User: How does this starting minibinder sit on its target, chorismate mutase from Emcibacter?

Target sequence: MESLVLSIEDQRVCVRAAKGCETMTELRREIDKLDQFIVEVLKFRLSFMERAAVLKETRNKVRDEDRIEAVVDNIKAKAVAVGLNVEFAETVYRHLIEQSIEHEYGVFDAIEKG

Starting design: QSYELIARLIWKFMKYLRSMIRAAEESGDDSDDNKAMLQIAKDGFEGMVRLAKSLLSPKEFDDFMKDFNAQ

Predicted starting complex, target first:
Amino acid sequence: MESLVLSIEDQRVCVRAAKGCETMTELRREIDKLDQFIVEVLKFRLSFMERAAVLKETRNKVRDEDRIEAVVDNIKAKAVAVGLNVEFAETVYRHLIEQSIEHEYGVFDAIEKG
Amino acid sequence: QSYELIARLIWKFMKYLRSMIRAAEESGDDSDDNKAMLQIAKDGFEGMVRLAKSLLSPKEFDDFMKDFNAQ
């Protein structure tokens, strides 16, 4: 199976792309492209939350505090591994998790009651 | 150079999604769960193709898809 983990060479490509920008206009254009990619990945990730809502039998299983902390721990370890500020990574991911849970509640409620 | 970055990201994600699609199709599993996972992966793949089309010139996109499909 193909890995989604960025290799060291992929990370070097990211750094070179940023350093290759000669104007703020060029830099913003690159950020915009990356943001479009991030939006597609977030949409894909959210589809799993929608599937999770289908699989869960009761509303109180949508939120799993042990799972939340396990995800955060994994993200913090990844941040260390790639040199991303850990506090930044945790802050962003806790918001992502909360929005994902709210979406899952919405999907769950639509299935159960309509 | 900027297209090198975004093209590499799209390619890696498309390869990941293609492997999910192939695994689901080759499993012989007709369950609703497997069908849902297959559709999620297909939708993600098509999203990446559309992103590549929007970010690459027509020539670059055609070459990109030709190279990818040759894998």
């Amino acid at each position: 199976m193909e890995s989604l983990v960025l290799s060291i060479e992929d990370q070097r490509v990211c750094v070179r792309a940023a350093k290759g920008c000669e104007t703020m206009t060029e830099l913003r254009r690159e950020i915009d492209k990356l943001d479009q990619f991030i939006v597609e990945v977030l949409k894909f990730r959210l589809s799993f939350m929608e599937r999770a809502a289908v699989l869960k039998e009761t509303r109180n299983k949508v939120r799993d505090e042990d799972r939340i902390e396990a995800v955060v721990d994994n993200i913090k370890a990844k941040a260390v591994a790639v040199g991303l500020n850990v506090e930044f990574a945790e802050t962003v991911y806790r918001h992502l998790i909360e929005q994902s849970i709210e979406h899952e509640y919405g999907v769950f409620d639509a299935i159960e009651k309509g | 150079q900027s297209y090198e970055l975004i093209a590499r990201l799209i390619w890696k994600f498309m390869k990941y999604l293609r492997s999910m699609i192939r695994a689901a199709e080759e499993s012989g599993d007709d369950s609703d769960d497997n069908k849902a996972m297959l559709q999620i992966a297909k939708d993600g793949f098509e999203g990446m193709v559309r992103l590549a089309k929007s970010l690459l010139s027509p020539k670059e996109f055609d070459d990109f898809m030709k190279d990818f499909n040759a894998q």

Model: It uses two helices. In the first, Leu5 rests on target Cys14 and Ala17, Phe13 on target Leu4, Phe37, Val41 and Phe44, and Arg8 and Lys12 pair with target Asp10. The second runs from target Arg51 to Lys33. All structures and outcomes here are computed, and none has been checked by experiment.

User: What do D33N and L55Q do together?

Model: In helix 2, Asp33 forms a salt bridge with target Arg51, and Leu55 lies against target Lys33. The variant is predicted to stabilize the complex and becomes the parent sequence. Asn33 only grazes Arg51, while Gln55 keeps the Lys33 contact and hydrogen-bonds to that residue's backbone and to target Gln36. Those bonds may help, but neither substitution is isolated.

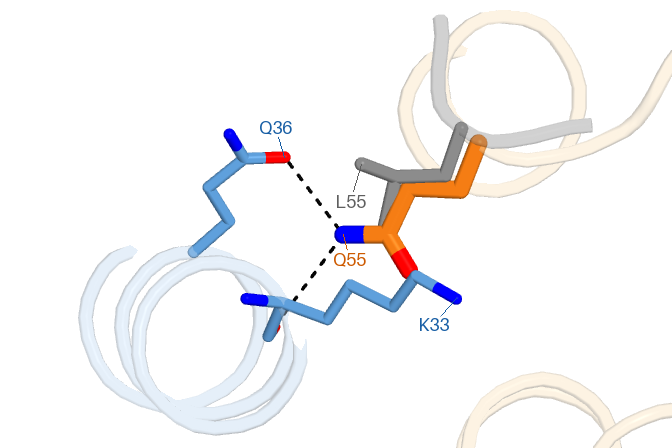
L55Q beside target Lys33 and Gln36, with the old side chain gray, the new one orange and target residues blue. Throughout, dashed lines are the polar contacts of just the one model drawn; the text follows the consensus of the predictions, so the two can differ.

User: And E4D with Q55F?

Model: Glu4, in the opening loop, pairs with target Lys33, and Gln55 bonds to target Lys33 and Gln36. Predicted binding is about the same, so the parent stays. Asp4 keeps the salt bridge, and Phe55 lies against both residues, perhaps making up in packing for the lost hydrogen bonds.

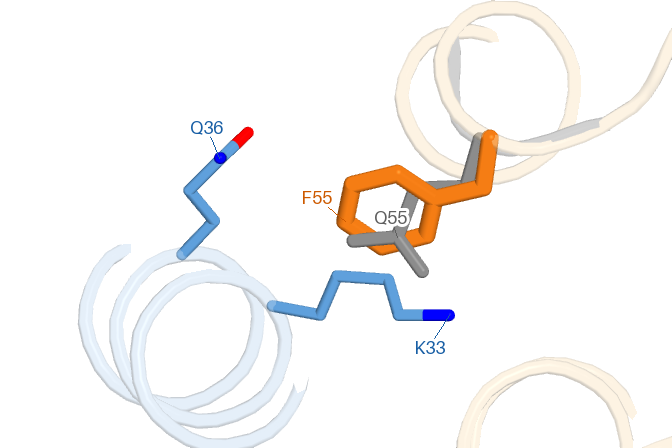
Q55F beside target Lys33 and Gln36.

User: What about F13I?

Model: Phe13, in helix 1, contacts target Phe37, Val41 and Phe44. The variant underperforms badly in silico and is dropped. No reliable bound structure emerges. Isoleucine is also hydrophobic, but probably cannot cover this patch as a flat ring does.

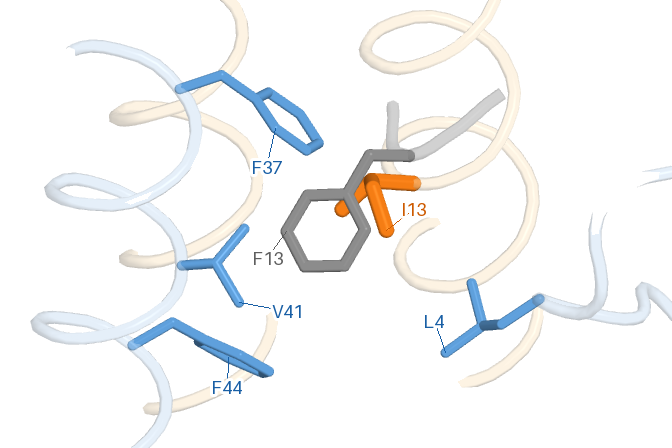
F13I with target Leu4, Phe37, Val41 and Phe44.

User: Suppose F13I comes with L9D, L17V and D32L?

Model: Flanking Phe13, Leu9 touches target Phe37 and Leu17 target Phe44, while Asp32 in helix 2 brushes target Arg51. The set is predicted to destabilize the complex severely and is discarded. The binder's placement is uncertain. F13I does that alone, so this says little about the others.

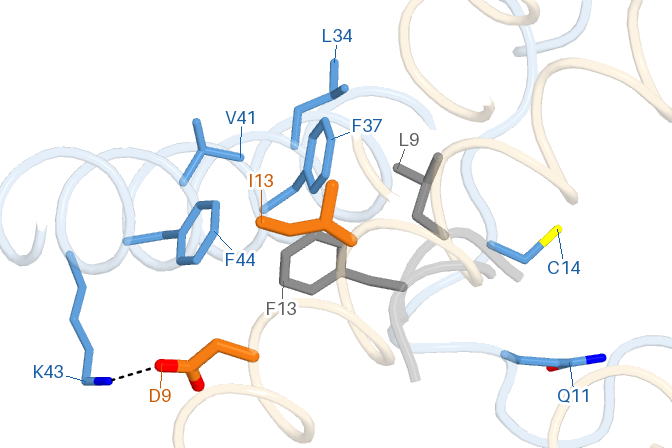
F13I and L9D near target Leu34, Phe37, Val41 and Phe44.

User: How do K15W and Q55W fare?

Model: Lys15, in helix 1, has no lasting target contact in the parent, while Gln55 bonds to target Lys33 and Gln36. Predicted binding weakens sharply, and the parent stands. No trustworthy arrangement is found. Tryptophan may be too bulky where phenylalanine fits at 55, but either substitution could be responsible.

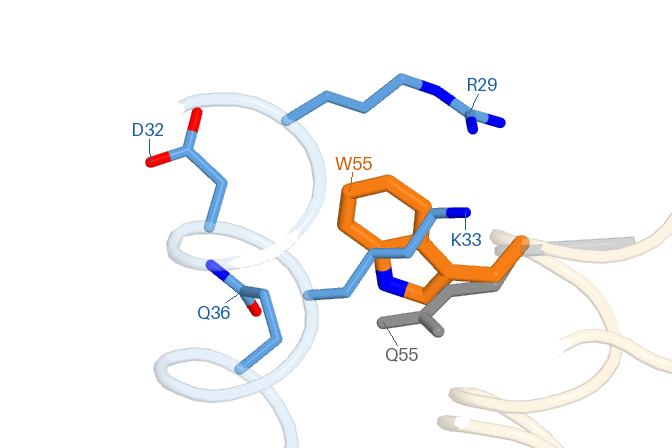
Q55W near target Arg29, Asp32, Lys33 and Gln36.

User: What about L5E, L9F, F13W and I40Y?

Model: Leu5 touches target Val13, Cys14 and Ala17, and Leu9 and Phe13 share target Phe37. Ile40, in helix 2, meets target Phe44, Ser47 and Phe48. This variant falls far behind in silico and is rejected. It has no dependable docking position. Added charge and larger side chains could each disrupt these largely nonpolar contacts.

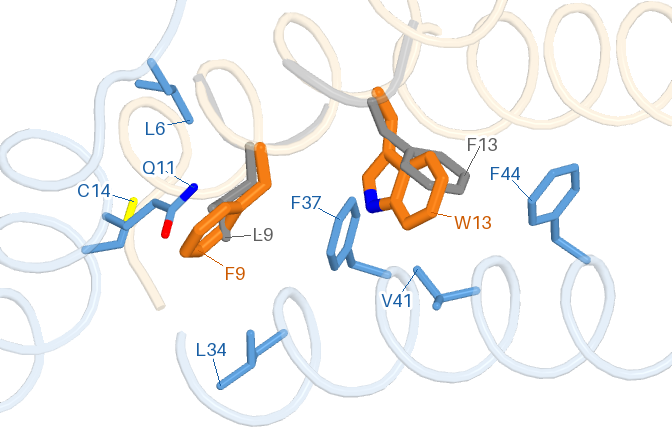
F13W and L9F, overlaid on the earlier design's pose, near target Leu34, Phe37, Val41 and Phe44.

User: Does W11F matter?

Model: Trp11, in helix 1, makes no consistent target contact. The prediction hardly moves, and the parent is retained. Phe11 makes none either, which probably explains the tolerance, although binder Lys12 loses touch with target Leu6.

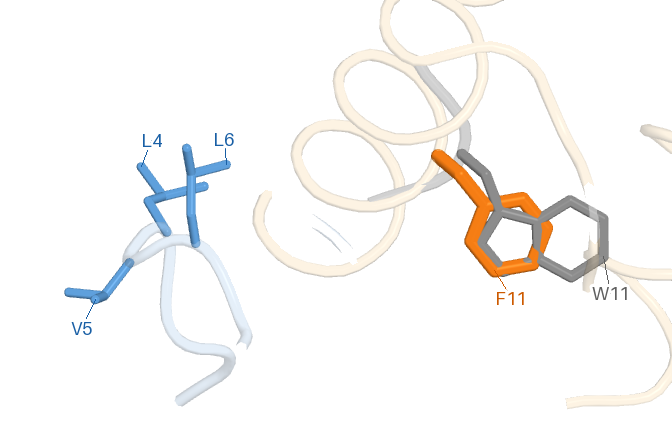
W11F with target Leu4, Val5 and Leu6.

User: And F13H with I40D?

Model: Both residues touch target Phe44, with Phe13 also reaching target Phe37 and Val41, and Ile40 target Ser47 and Phe48. The pair is predicted to weaken binding greatly and is dropped. No convincing complex forms in the model. Polar groups likely suit this oily surface poorly, though their effects cannot be separated.

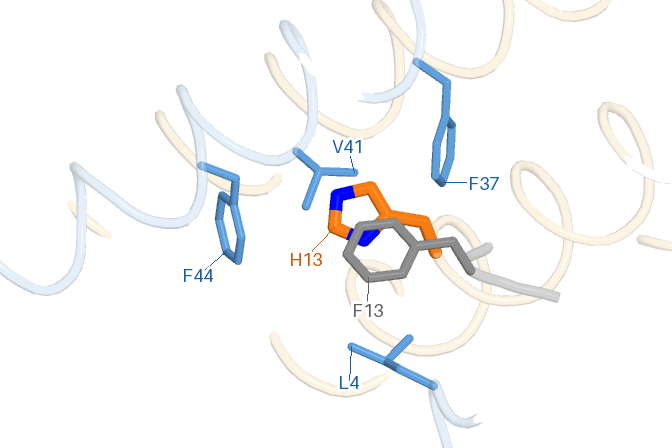
F13H with target Leu4, Phe37, Val41 and Phe44.

User: What does L5Y do?

Model: Leu5, early in helix 1, rests on target Val13, Cys14 and Ala17. The variant outperforms the parent in silico and replaces it. Tyr5 keeps those contacts and reaches target Glu30, hydrogen-bonding to its side chain and backbone. A nonpolar ring with a hydroxyl tip seems well suited to a hydrophobic site with a polar edge.

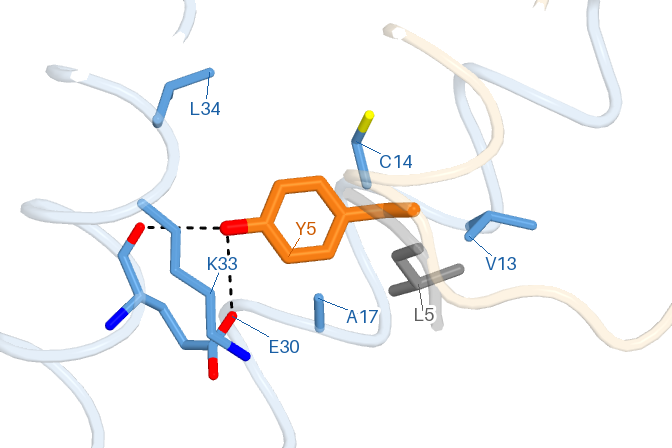
L5Y among target Val13, Cys14, Ala17 and Glu30.

User: What about Y5L with Q55I?

Model: Tyr5 bonds to target Glu30, and Gln55 to target Lys33 and Gln36. A large loss of complex stability is predicted, so both stay. Leu5 holds only target Cys14, and Ile55 scarcely reaches its neighbours, although binder Lys12 gains a salt bridge to target Asp10. Undoing L5Y probably explains part of the loss, and isoleucine's poor reach may add to it.

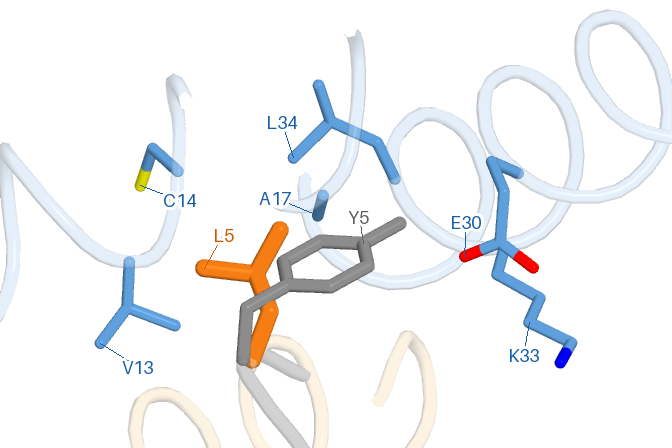
Y5L among target Val13, Cys14, Ala17 and Glu30.

User: How about I10F?

Model: Ile10, in helix 1, leans on target Phe37. The variant comes out level in silico and is not adopted. Phe10 touches the same ring, while binder Lys12 loses target Leu6. Either hydrophobic side chain apparently serves.

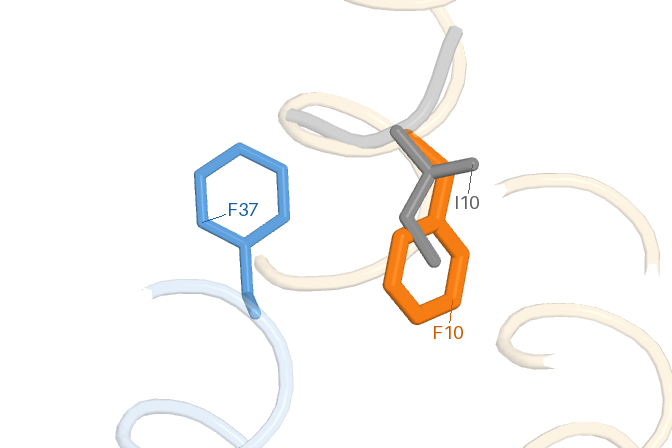
I10F beside target Phe37.

User: And E4D alone?

Model: Glu4 forms a salt bridge with target Lys33. Predicted binding is essentially unchanged, as is the parent. Asp4 keeps the pairing, so the shorter acid seems sufficient.

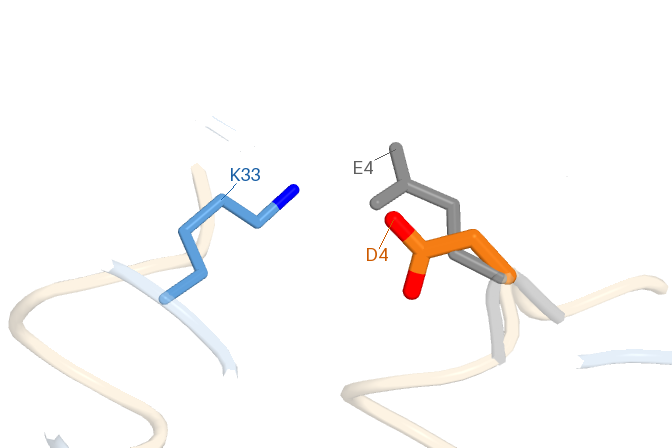
E4D beside target Lys33.

User: What if Y5L and Q55I come with A36E and A41V?

Model: Tyr5 and Gln55 make their hydrogen bonds, while in helix 2, Ala36 touches target Arg51 and Ala41 skims target Phe44. The variant is predicted to destabilize the complex heavily and is discarded. Its binding position is unresolved. Y5L with Q55I is already costly, so the alanine substitutions are hard to judge.

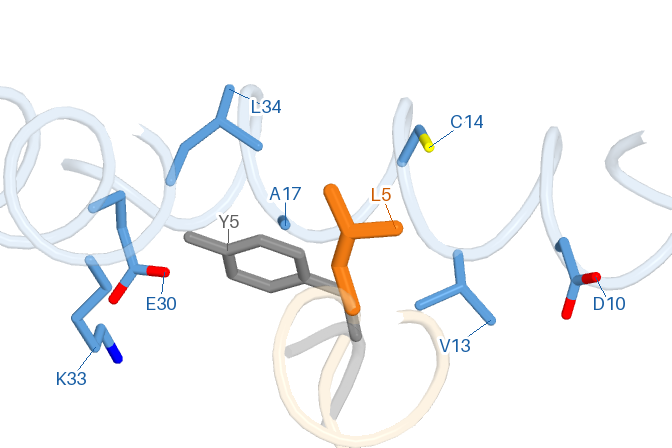
Y5L near target Val13, Cys14, Ala17 and Glu30.

User: What about S2N?

Model: Ser2, in the opening loop, has no persistent target contact in this parent. The prediction is much the same, so serine remains. Asn2 finds no partner either, the likely reason it matters little.

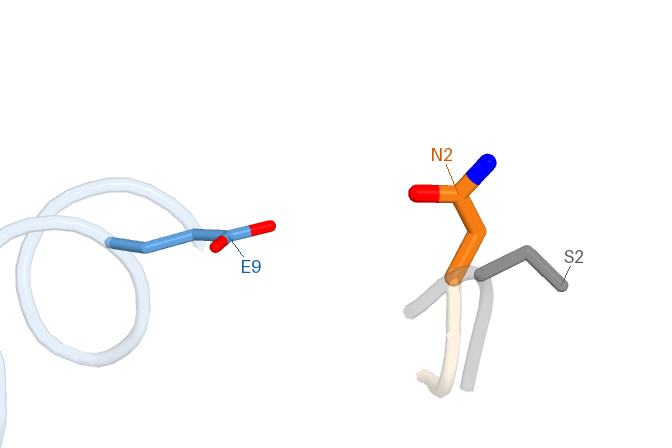
S2N with target Glu9.

User: And Y16N with A23F?

Model: In helix 1, Tyr16 covers target Glu2, Leu4 and Phe44, while Ala23 makes no regular contact. The variant underperforms in silico and is set aside. Asn16 just brushes target Ser3, Phe23 gains no partner, and binder Ser19 loses target Glu2. Losing the tyrosine's broad surface is the likelier cause, though it is not isolated.

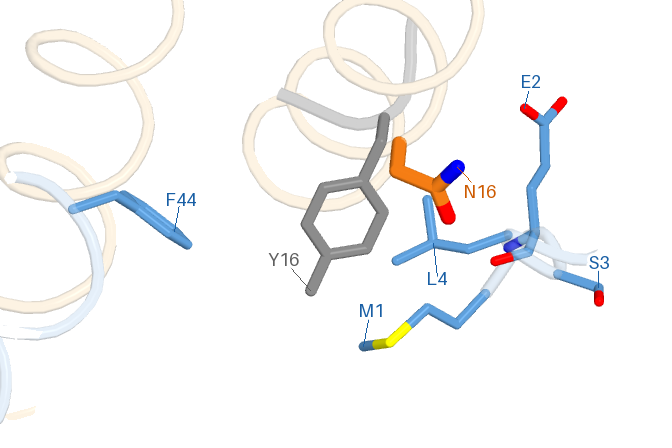
Y16N near target Glu2, Ser3, Leu4 and Phe44.

User: How do E4D, I10F, L17A and G47N fare together?

Model: Glu4 pairs with target Lys33, Ile10 touches target Phe37 and Leu17 target Phe44, and Gly47 in helix 2 grazes target Glu40. The combination is predicted to strengthen binding and becomes the parent sequence. Asp4 loses the salt bridge, Phe10 keeps Phe37, Ala17 loses contact, and Asn47 still only grazes Glu40. Elsewhere in the binder, Lys12 pairs with target Asp10, Met20 gains target Phe48, and Met48 leaves target Glu40. E4D and I10F are each neutral alone, so the other substitutions or a joint repacking may be responsible. The contacts do not settle it.

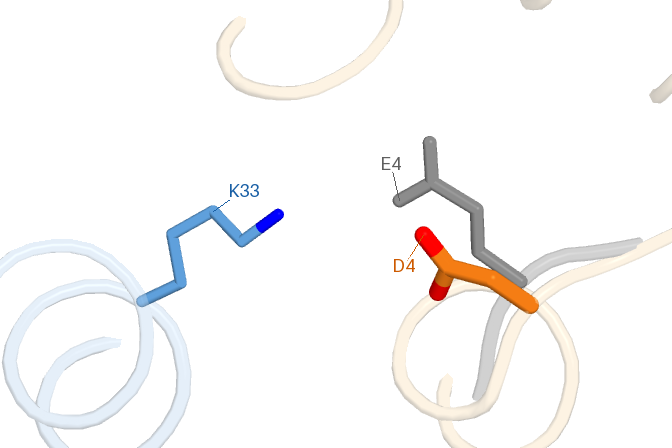
E4D beside target Lys33.

User: What about Y5T with A36Q?

Model: Tyr5 spans target Val13, Cys14, Ala17 and Glu30, and Ala36 sits against target Arg51. Predicted binding is far weaker, so the parent stays. Thr5 bonds to the Val13 backbone and touches Cys14 and Ala17 but misses Glu30. Gln36 makes only glancing contact with target Arg51 and Val54. Threonine is probably too short, although A36Q may share the blame.

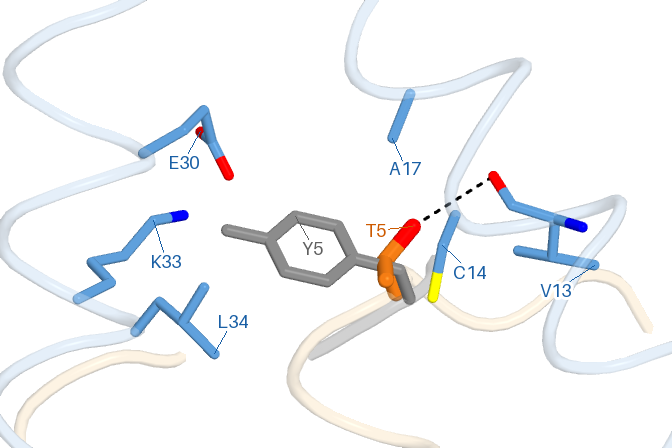
Y5T among target Val13, Cys14, Ala17 and Glu30.

User: And R8L with I40E?

Model: Arg8, in helix 1, pairs with target Asp10 and touches target Val13, and Ile40 lies on target Phe44, Ser47 and Phe48. The variant underperforms by a wide margin in silico and is dropped. Leu8 keeps both neighbours but no salt bridge. The binder's new Glu40 loses both rings and approaches the like-charged target Glu50. Binder Met37 also loses target Phe48 and Arg51, and binder Lys12 its bond to the target Val5 backbone. Both substitutions plausibly contribute.

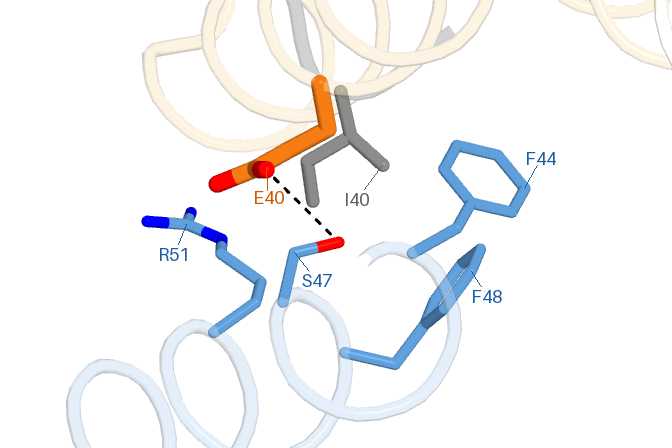
I40E near target Phe44, Ser47, Phe48 and Arg51.

User: Which design comes out best, and what does this target want?

Model: The best carries E4D, L5Y, I10F, L17A, D33N, G47N and L55Q. It far outperforms the start in silico, with a confidently modelled interface.

Final design: QSYDYIARLFWKFMKYARSMIRAAEESGDDSDNNKAMLQIAKDGFENMVRLAKSQLSPKEFDDFMKDFNAQ

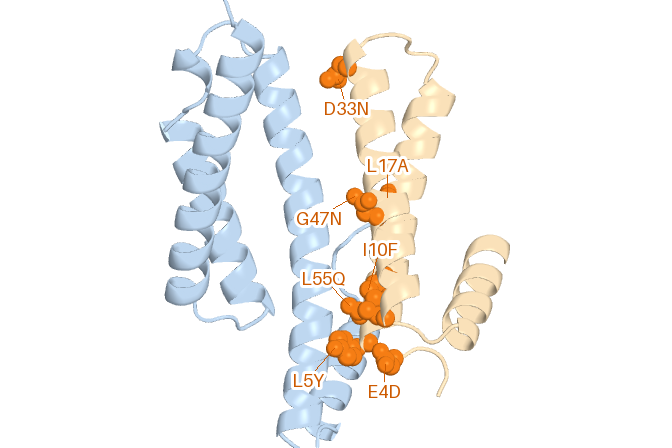
The final complex, with the target pale blue, the binder pale orange and side chains that differ from the start as orange spheres.

The predictions favor a hydrophobic face over target Phe37, Val41, Phe44 and Phe48, centred on binder Phe13 and Ile40 and supported by Leu9, Phe10, Met20 and Met37. They favor Tyr5 reaching target Glu30 and Tyr16 covering the target's opening loop. At the edges, the preferred design has Arg8 and Lys12 pairing with target Asp10, Asn33 bonding to target Arg51, and Gln55 bonding to target Lys33 and Gln36, though phenylalanine does about as well at 55. Binder positions 2, 4, 10 and 11 tolerate the conservative substitutions tried.

The predictions most clearly disfavor isoleucine at 13 and prefer tyrosine to leucine at 5. With less certainty, because these come in combinations, they also argue against other replacements of Phe13, acids at 40, a small residue at 16, and isoleucine or tryptophan at 55.